A leucine flanked by two glycines marks the site on this target, a bacterial SMI1/KNR4 family protein. Its loop offers both a hydrophobic side chain and accessible backbone, while nearby strands supply acidic residues and a helix supplies a phenylalanine. The binder is an antibody Fv. All structures here, and all judgments of whether a change helps, harms or preserves binding, are computed rather than measured.

Target sequence: MPFNLSEEQLAHAEKEIGLKLPHEYREAMKLDNGGEASIEEDDWEFYPIKDASDRKRLSRTCNHIISETKSCGGFGNFPENALAIASNGLGDQMVFIKESGRFLDEIFLWLHETGELHKLADSFSKIEKL

Starting design: VH: QVQLQESGPGLVKPSETLSLTCTVSGFSVSSHALHWVRQAPGKGLEWLGVIISSGSTYYNTPFTSRLTISVDTSKNQFSLKLSSVTAADTAVYYCARHKLSTLPHWGQGTLVTVSS VL: EIVLTQSPDFQSVTPKEKVTITCRASQSVPSPRHWYQQKPDQSPKLLIKHAATLESGIPSRFSGSGSGTDFTLTINSLEAEDAATYYCQQIHPAKRTFGQGTKLEIK

Modelled complex:
Amino acid sequence: MPFNLSEEQLAHAEKEIGLKLPHEYREAMKLDNGGEASIEEDDWEFYPIKDASDRKRLSRTCNHIISETKSCGGFGNFPENALAIASNGLGDQMVFIKESGRFLDEIFLWLHETGELHKLADSFSKIEKL
Amino acid sequence: QVQLQESGPGLVKPSETLSLTCTVSGFSVSSHALHWVRQAPGKGLEWLGVIISSGSTYYNTPFTSRLTISVDTSKNQFSLKLSSVTAADTAVYYCARHKLSTLPHWGQGTLVTVSS
Amino acid sequence: EIVLTQSPDFQSVTPKEKVTITCRASQSVPSPRHWYQQKPDQSPKLLIKHAATLESGIPSRFSGSGSGTDFTLTINSLEAEDAATYYCQQIHPAKRTFGQGTKLEIK
């Protein structure tokens, strides 16, 4: 069910983003490109990182973090310095925040109804990825 | 195993309130999101709304003034009430369990006919 | 206010045929995108989640792809049991929108 992600494909995504992704997140996605988490009794599904190594993987990662983050512009109040990495299926996003030319290690919850950001964890390793 | 079963009157008079119950097993209504979807005869699927574990509800826009979705945790049931029905509300009504963004578990559906 | 438009509305198909169904969204928004199959007198069944991921137990002849506003469902080498109506679905933010459906019938 889960599938891995090569360092090469992850690096391609980072080049497209223009920044390195937080280390713990990178390593988790290399082992399982996608997956789920349960946080504060809410269920989250991680967007994959784009994998263009073959057509099947490219198709399977069509909902990747870059395309889904771009689509979040449709909310109208989504922060321009945020990278969406997961969804709860209700419009809310789990995000990394860019500051001073790098992503912070902290994980934030973006609430679509209010536009509020709440710190969810100090780092990705504090998220129990299932 | 997750099971859902819709129940309620098969016939409702115009202008009255359509009232249905979804009885569930294999999970608790207090910890999962539950949806109602309907399908008019020969037509496509139409999402009505959801109640989430916090008790908050989200309704499809055409139904916001007429639709109420609620839970009864003591009976492990949730319910739908649709007021002021017309013949256009004749449909098969389904309840479905939410998993993340998908609806993988559906009841069998129950036909409700709105007629004099 | 997302509208999903499927194409075609109806298709007569022959077993072993490759069939492609398209779904176009009226807006490009963050988008869990799913496909459901509904056989006559049955409840809908989840086939494909997140545009391209097969649900457990779904035959590999089914596949999905797409992003933005355009998605496709493909059945490679159609079988008689695939005669059904297929619905695409999109979610934004909590509202689930279904396409109008595509009915496949065996010739």

Binder residues carry H: for the heavy chain or L: for the light chain, and target residues have no prefix. Numbering is sequential along each chain.

In the starting model, H:I52 and L:A94 rest against that leucine, L90, and L:R96 hydrogen-bonds to the backbone of G89. H:L100 and L:H50 meet the acidic strands, L:P93 touches F75, and H:Y58 hydrogen-bonds to E113.

## Candidate 1: L:I91W

The substitution L:I91W in CDR-L3 gives a large predicted loss. The isoleucine only grazes G89, and the tryptophan variant cannot be placed reliably on the target. There may be too little room beside the loop for an indole ring.

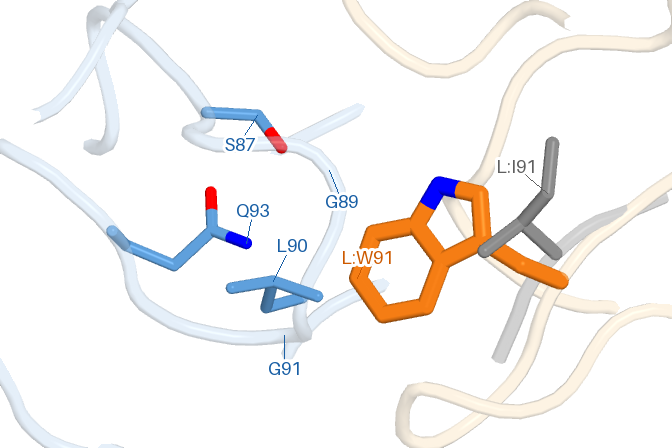
L:I91W laid onto the earlier design's pose, with the old side chain gray, the new one orange, and target residues including G89, L90 and G91 blue. Here and below, any dashes link polar atoms that lie close in one sampled model; only those that persist from model to model count as bonds in the text.

## Candidate 2: L:P30N

With L:P30N in CDR-L1, the design ranks lower than the start. The proline lies against S71 in a target helix. The asparagine variant yields no trustworthy complex, so its contacts cannot explain the loss.

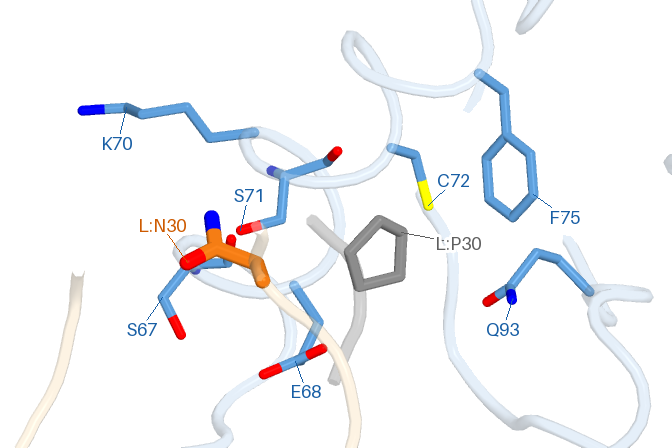
L:P30N laid onto the earlier design's pose, near target residues E68, S71 and F75.

## Candidate 3: L:P30G

L:P30G, at the same position, is predicted to bind more tightly and becomes the best design so far. A backbone hydrogen bond to S71 replaces the proline's packing, and L:H50 gains packing and a hydrogen bond with N63. Asparagine also frees the backbone amide, so glycine's advantage probably lies in its small size or its wider range of backbone angles.

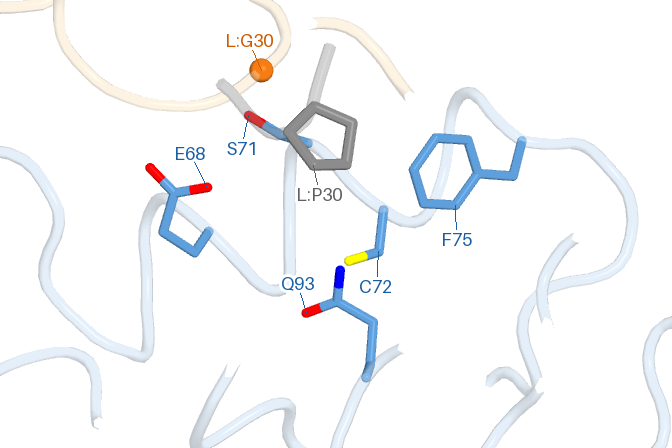
L:P30G beside target residues E68, S71 and C72.

## Candidate 4: H:H98A and H:S101L

Combining H:H98A and H:S101L in CDR-H3 is expected to make a much weaker binder, and neither is kept. The histidine hydrogen-bonds to the backbone of N88 and leans on G89 and L90, whereas the serine only brushes E45 and G89. No dependable arrangement emerges for the variant. Losing the histidine's contacts, crowding by leucine, or both could be responsible.

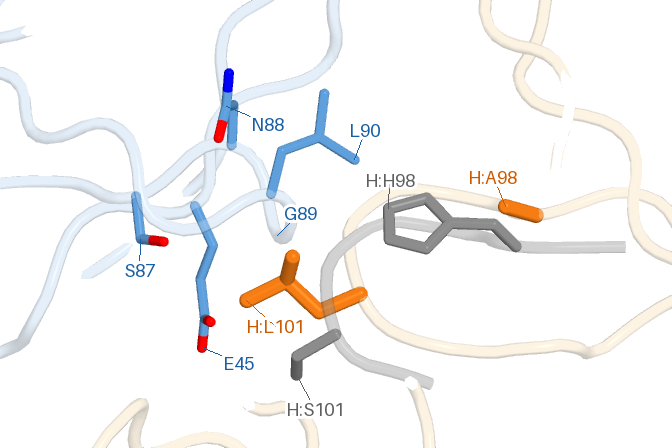
H:H98A and H:S101L with target residues E45, N88, G89 and L90.

## Candidate 5: L:R96K

L:R96K in CDR-L3 brings a predicted loss, so arginine stays. Its hydrogen bond to the G89 backbone gives way to a glancing lysine contact. L:I91 settles against G89, but L:H50 loses its hold on N63. Since both side chains are positive, the reach and hydrogen-bonding geometry of arginine's guanidinium group seem to matter beyond charge.

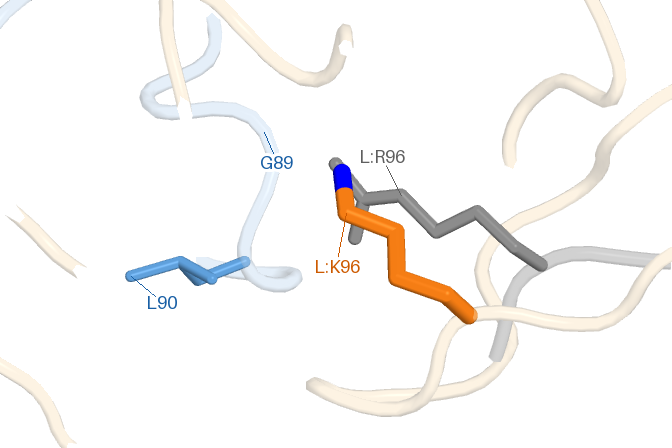
L:R96K next to target residues G89 and L90.

## Candidate 6: H:L100V

The candidate carrying H:L100V in CDR-H3 ranks higher and takes over as the best design so far. Valine keeps the leucine's contacts with D43, W44 and E45, leaves E36 and picks up N88. Meanwhile, neighbouring H:K99 forms a salt bridge with E36. The shorter side chain plausibly clears the way for lysine, a better partner for a carboxylate than a hydrocarbon is.

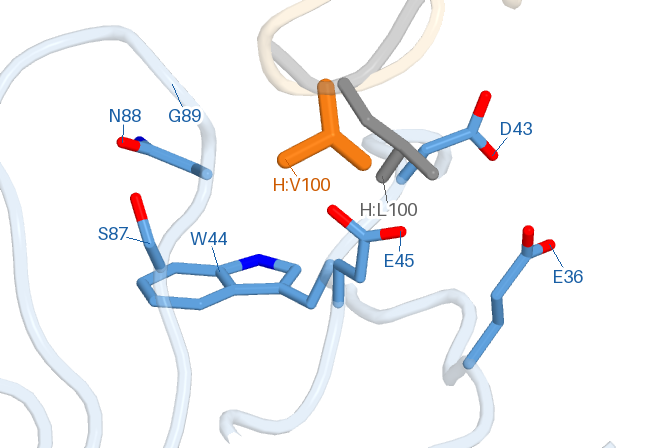
H:L100V among target residues E36, D43, W44, E45 and N88.

## Candidate 7: L:P93F

L:P93F in CDR-L3 leaves predicted binding about the same and is not adopted. Proline sits against F75 and H112, while phenylalanine sits against G91 and H112. The exchange looks like an even trade of one packing surface for another.

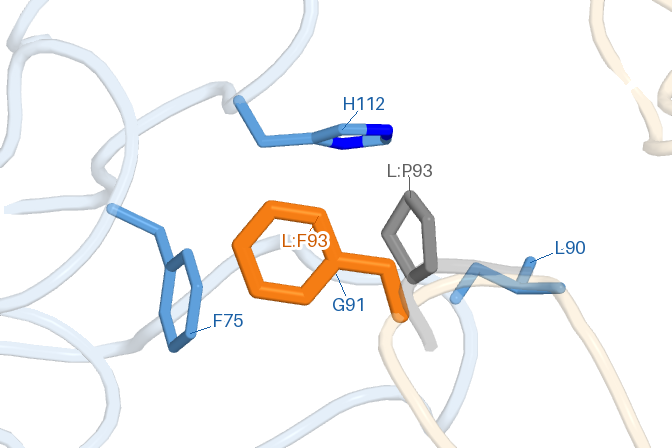
L:P93F with target residues F75, G91 and H112.

## Candidate 8: L:T53I and L:H92F

Together, L:T53I in CDR-L2 and L:H92F in CDR-L3 produce a predicted gain, and both are carried forward. Threonine hardly reaches R60, but isoleucine rests against it, perhaps using the arginine's aliphatic stretch. Phenylalanine retains the histidine's contact with F75 and adds G74, where the lack of a side chain can let a ring approach the helix. Both add nonpolar packing, and the credit cannot be divided between them.

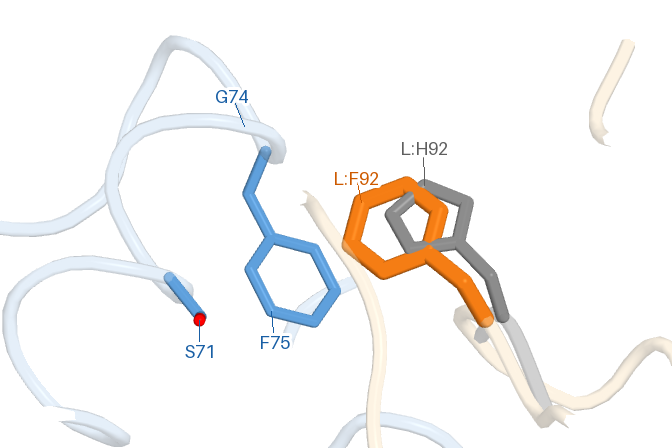
L:H92F beside target residues S71, G74 and F75.

## Candidate 9: H:V100Y

After H:V100Y in CDR-H3, the design is predicted to bind far more weakly, and valine is retained. Tyrosine still covers D43, W44 and E45, but it leaves N88 to touch and hydrogen-bond with E36. The H:K99 salt bridge to E36 disappears. As with leucine, a longer side chain appears to compete with the lysine, and the new hydrogen bond does not make up the difference.

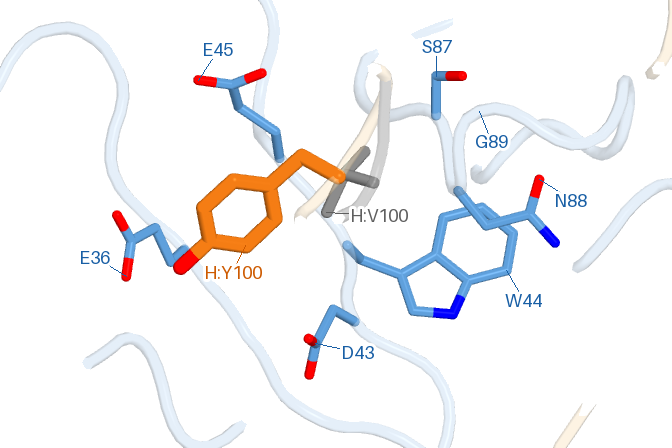
H:V100Y among target residues E36, D43, W44 and E45.

## Candidate 10: H:I52A and H:L103I

Pairing H:I52A in CDR-H2 with H:L103I in CDR-H3 leaves the ranking essentially unchanged, and the pair is set aside. Alanine gives up most of the isoleucine's contact with L90, but H:V50 now meets that leucine and may compensate. Neither side chain at H:103 touches the target consistently.

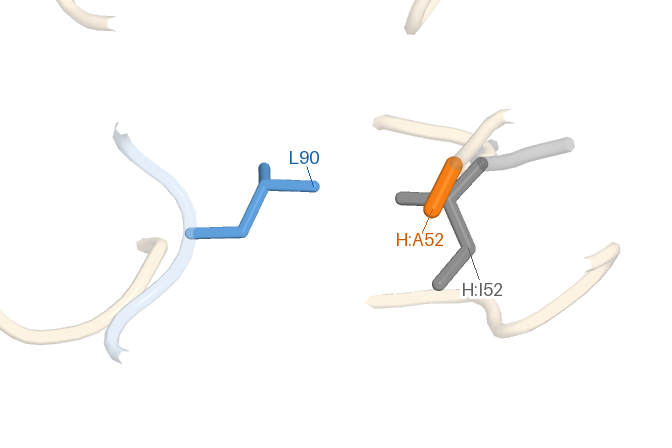
H:I52A next to target residue L90.

## Candidate 11: H:H98Y

H:H98Y in CDR-H3 ranks far lower than the best design so far. Histidine hydrogen-bonds to the N88 backbone and lies against L90, whereas the tyrosine variant has no reliable bound model. The compact imidazole probably fits the loop in a way a longer phenol cannot. This agrees with the loss in candidate 4, although alanine was not tested alone.

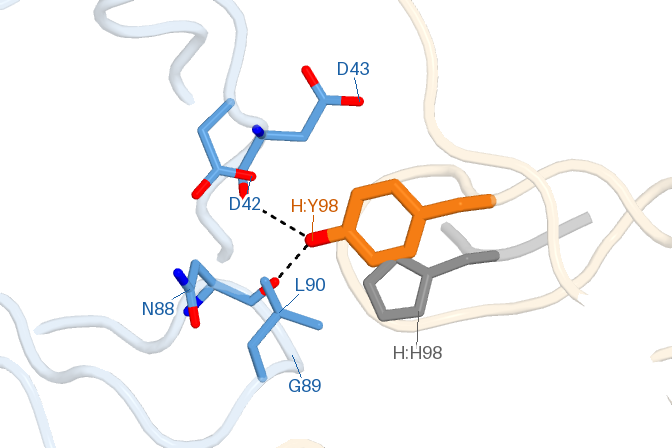
H:H98Y near target residues D43, N88, G89 and L90.

## Candidate 12: L:I53Y

L:I53Y in CDR-L2 is expected to bind about equally well, so isoleucine remains. Either side chain rests against R60, and a new contact between L:V29 and G74 brings no evident benefit. The position seems to accept both aliphatic and aromatic packing.

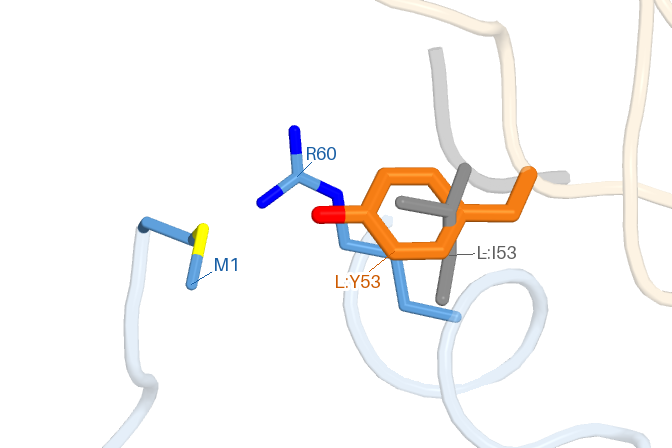
L:I53Y with target residues M1 and R60.

## Candidate 13: L:F92R and L:R96G

Making L:F92R and L:R96G together in CDR-L3 causes a large predicted loss, and both are dropped. The new arginine trades packing against G74 and F75 for a salt bridge with E68, while glycine forfeits the hydrogen bond to G89. L:P93 loses its backbone hydrogen bond with G91 and its contact with H112, and H:V100 parts from N88. Contacts gained elsewhere with L90, E113 and R60 do not compensate. A looser grip on the loop is a likely cause, but neither substitution is isolated.

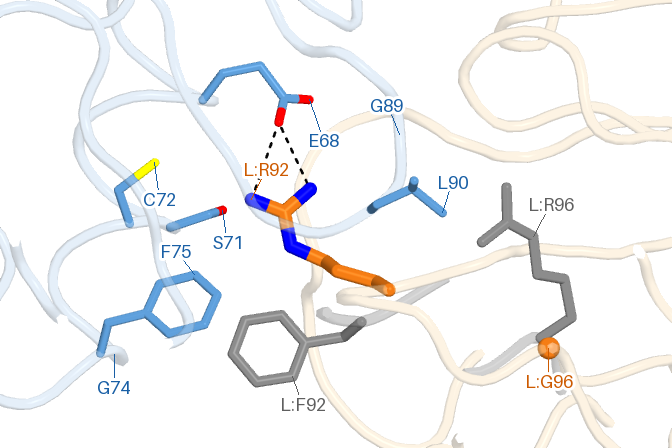
L:F92R and L:R96G with target residues E68, G74, F75 and G89.

## Candidate 14: H:L103I and L:P93F

H:L103I in CDR-H3 combined with L:P93F in CDR-L3 ranks about level with the best design so far, which stands. H:103 again makes no lasting contact. Phenylalanine keeps F75 and H112 and spreads over C72, G91 and W110, but the proline's backbone hydrogen bond with G91 is gone. Other contacts form with L90, E113 and R60, while L:H50 loses its packing against N63. The gains and losses apparently cancel.

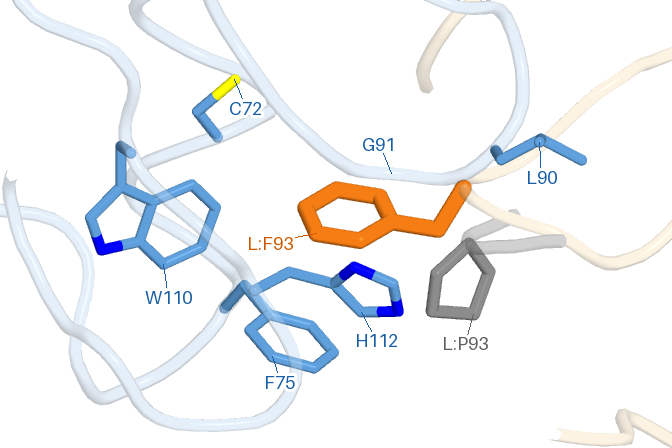
L:P93F among target residues C72, F75, G91, W110 and H112.

## Candidate 15: L:S31H

With L:S31H in CDR-L1, predicted binding holds steady, and serine is kept. Serine hydrogen-bonds to E68, whereas histidine leans against F75. A polar contact seems to be exchanged for a ring contact of similar worth.

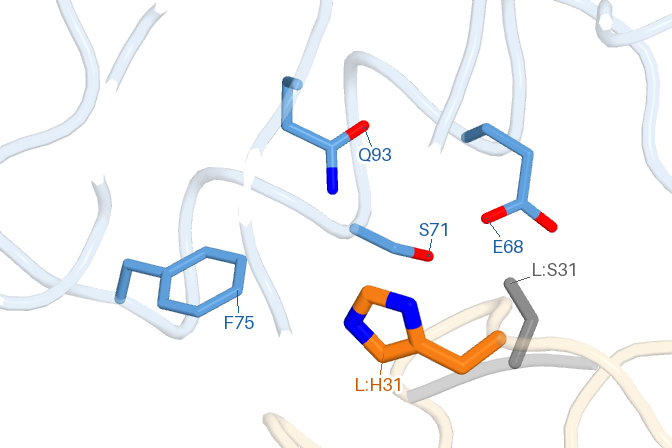
L:S31H near target residues E68, S71 and F75.

## Candidate 16: L:R96Q

The L:R96Q variant in CDR-L3 is expected to be a much weaker binder and is not taken up. Glutamine fails to replace arginine's bond to the G89 backbone and makes no consistent target contact. The hydrogen bonds from L:H50 to N63 and from L:P93 to G91 also vanish, although H:A33 gains contact with L90. Together with the lysine result, this suggests that neither polarity nor charge alone can stand in for arginine.

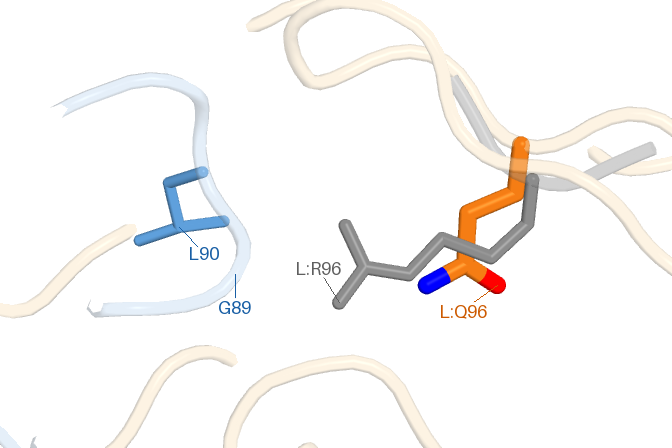
L:R96Q next to target residues G89 and L90.

## The resulting design

The best design overall is candidate 8, which carries H:L100V, L:P30G, L:T53I and L:H92F. It ranks far higher than the start, and its interface is predicted with moderate confidence.

Final design: VH: QVQLQESGPGLVKPSETLSLTCTVSGFSVSSHALHWVRQAPGKGLEWLGVIISSGSTYYNTPFTSRLTISVDTSKNQFSLKLSSVTAADTAVYYCARHKVSTLPHWGQGTLVTVSS VL: EIVLTQSPDFQSVTPKEKVTITCRASQSVGSPRHWYQQKPDQSPKLLIKHAAILESGIPSRFSGSGSGTDFTLTINSLEAEDAATYYCQQIFPAKRTFGQGTKLEIK

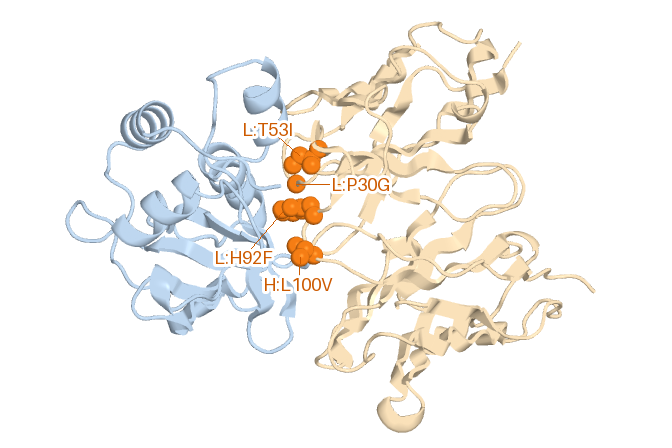
The whole final complex, with the target pale blue, the binder pale orange, and side chains that differ from the start as orange spheres.

## What the target wants

The predictions favor a binder that hydrogen-bonds to the backbone around L90 while packing against the leucine itself. H:H98 bonds to N88, L:R96 to G89 and the backbone of L:P93 to G91, with H:I52 and L:A94 supplying nonpolar cover. Every candidate that replaces H:H98 or L:R96 ranks lower, so histidine and arginine are the side chains to keep.

At the acidic strands, the models prefer a compact valine at H:100, which appears to leave E36 free to pair with H:K99. Along the helices, they prefer glycine at L:30 beside S71 and, as a pair, isoleucine at L:53 against R60 and phenylalanine at L:92 against G74 and F75. Histidine at L:31, tyrosine at L:53 and phenylalanine at L:93 are tolerated without predicted gain.

The predictions argue against large aromatic side chains at L:91, H:98 and H:100, asparagine at L:30, and lysine or glutamine at L:96. In these models, a new contact brings no net benefit when it costs a hydrogen bond to the backbone of the L90 loop or the salt bridge to E36.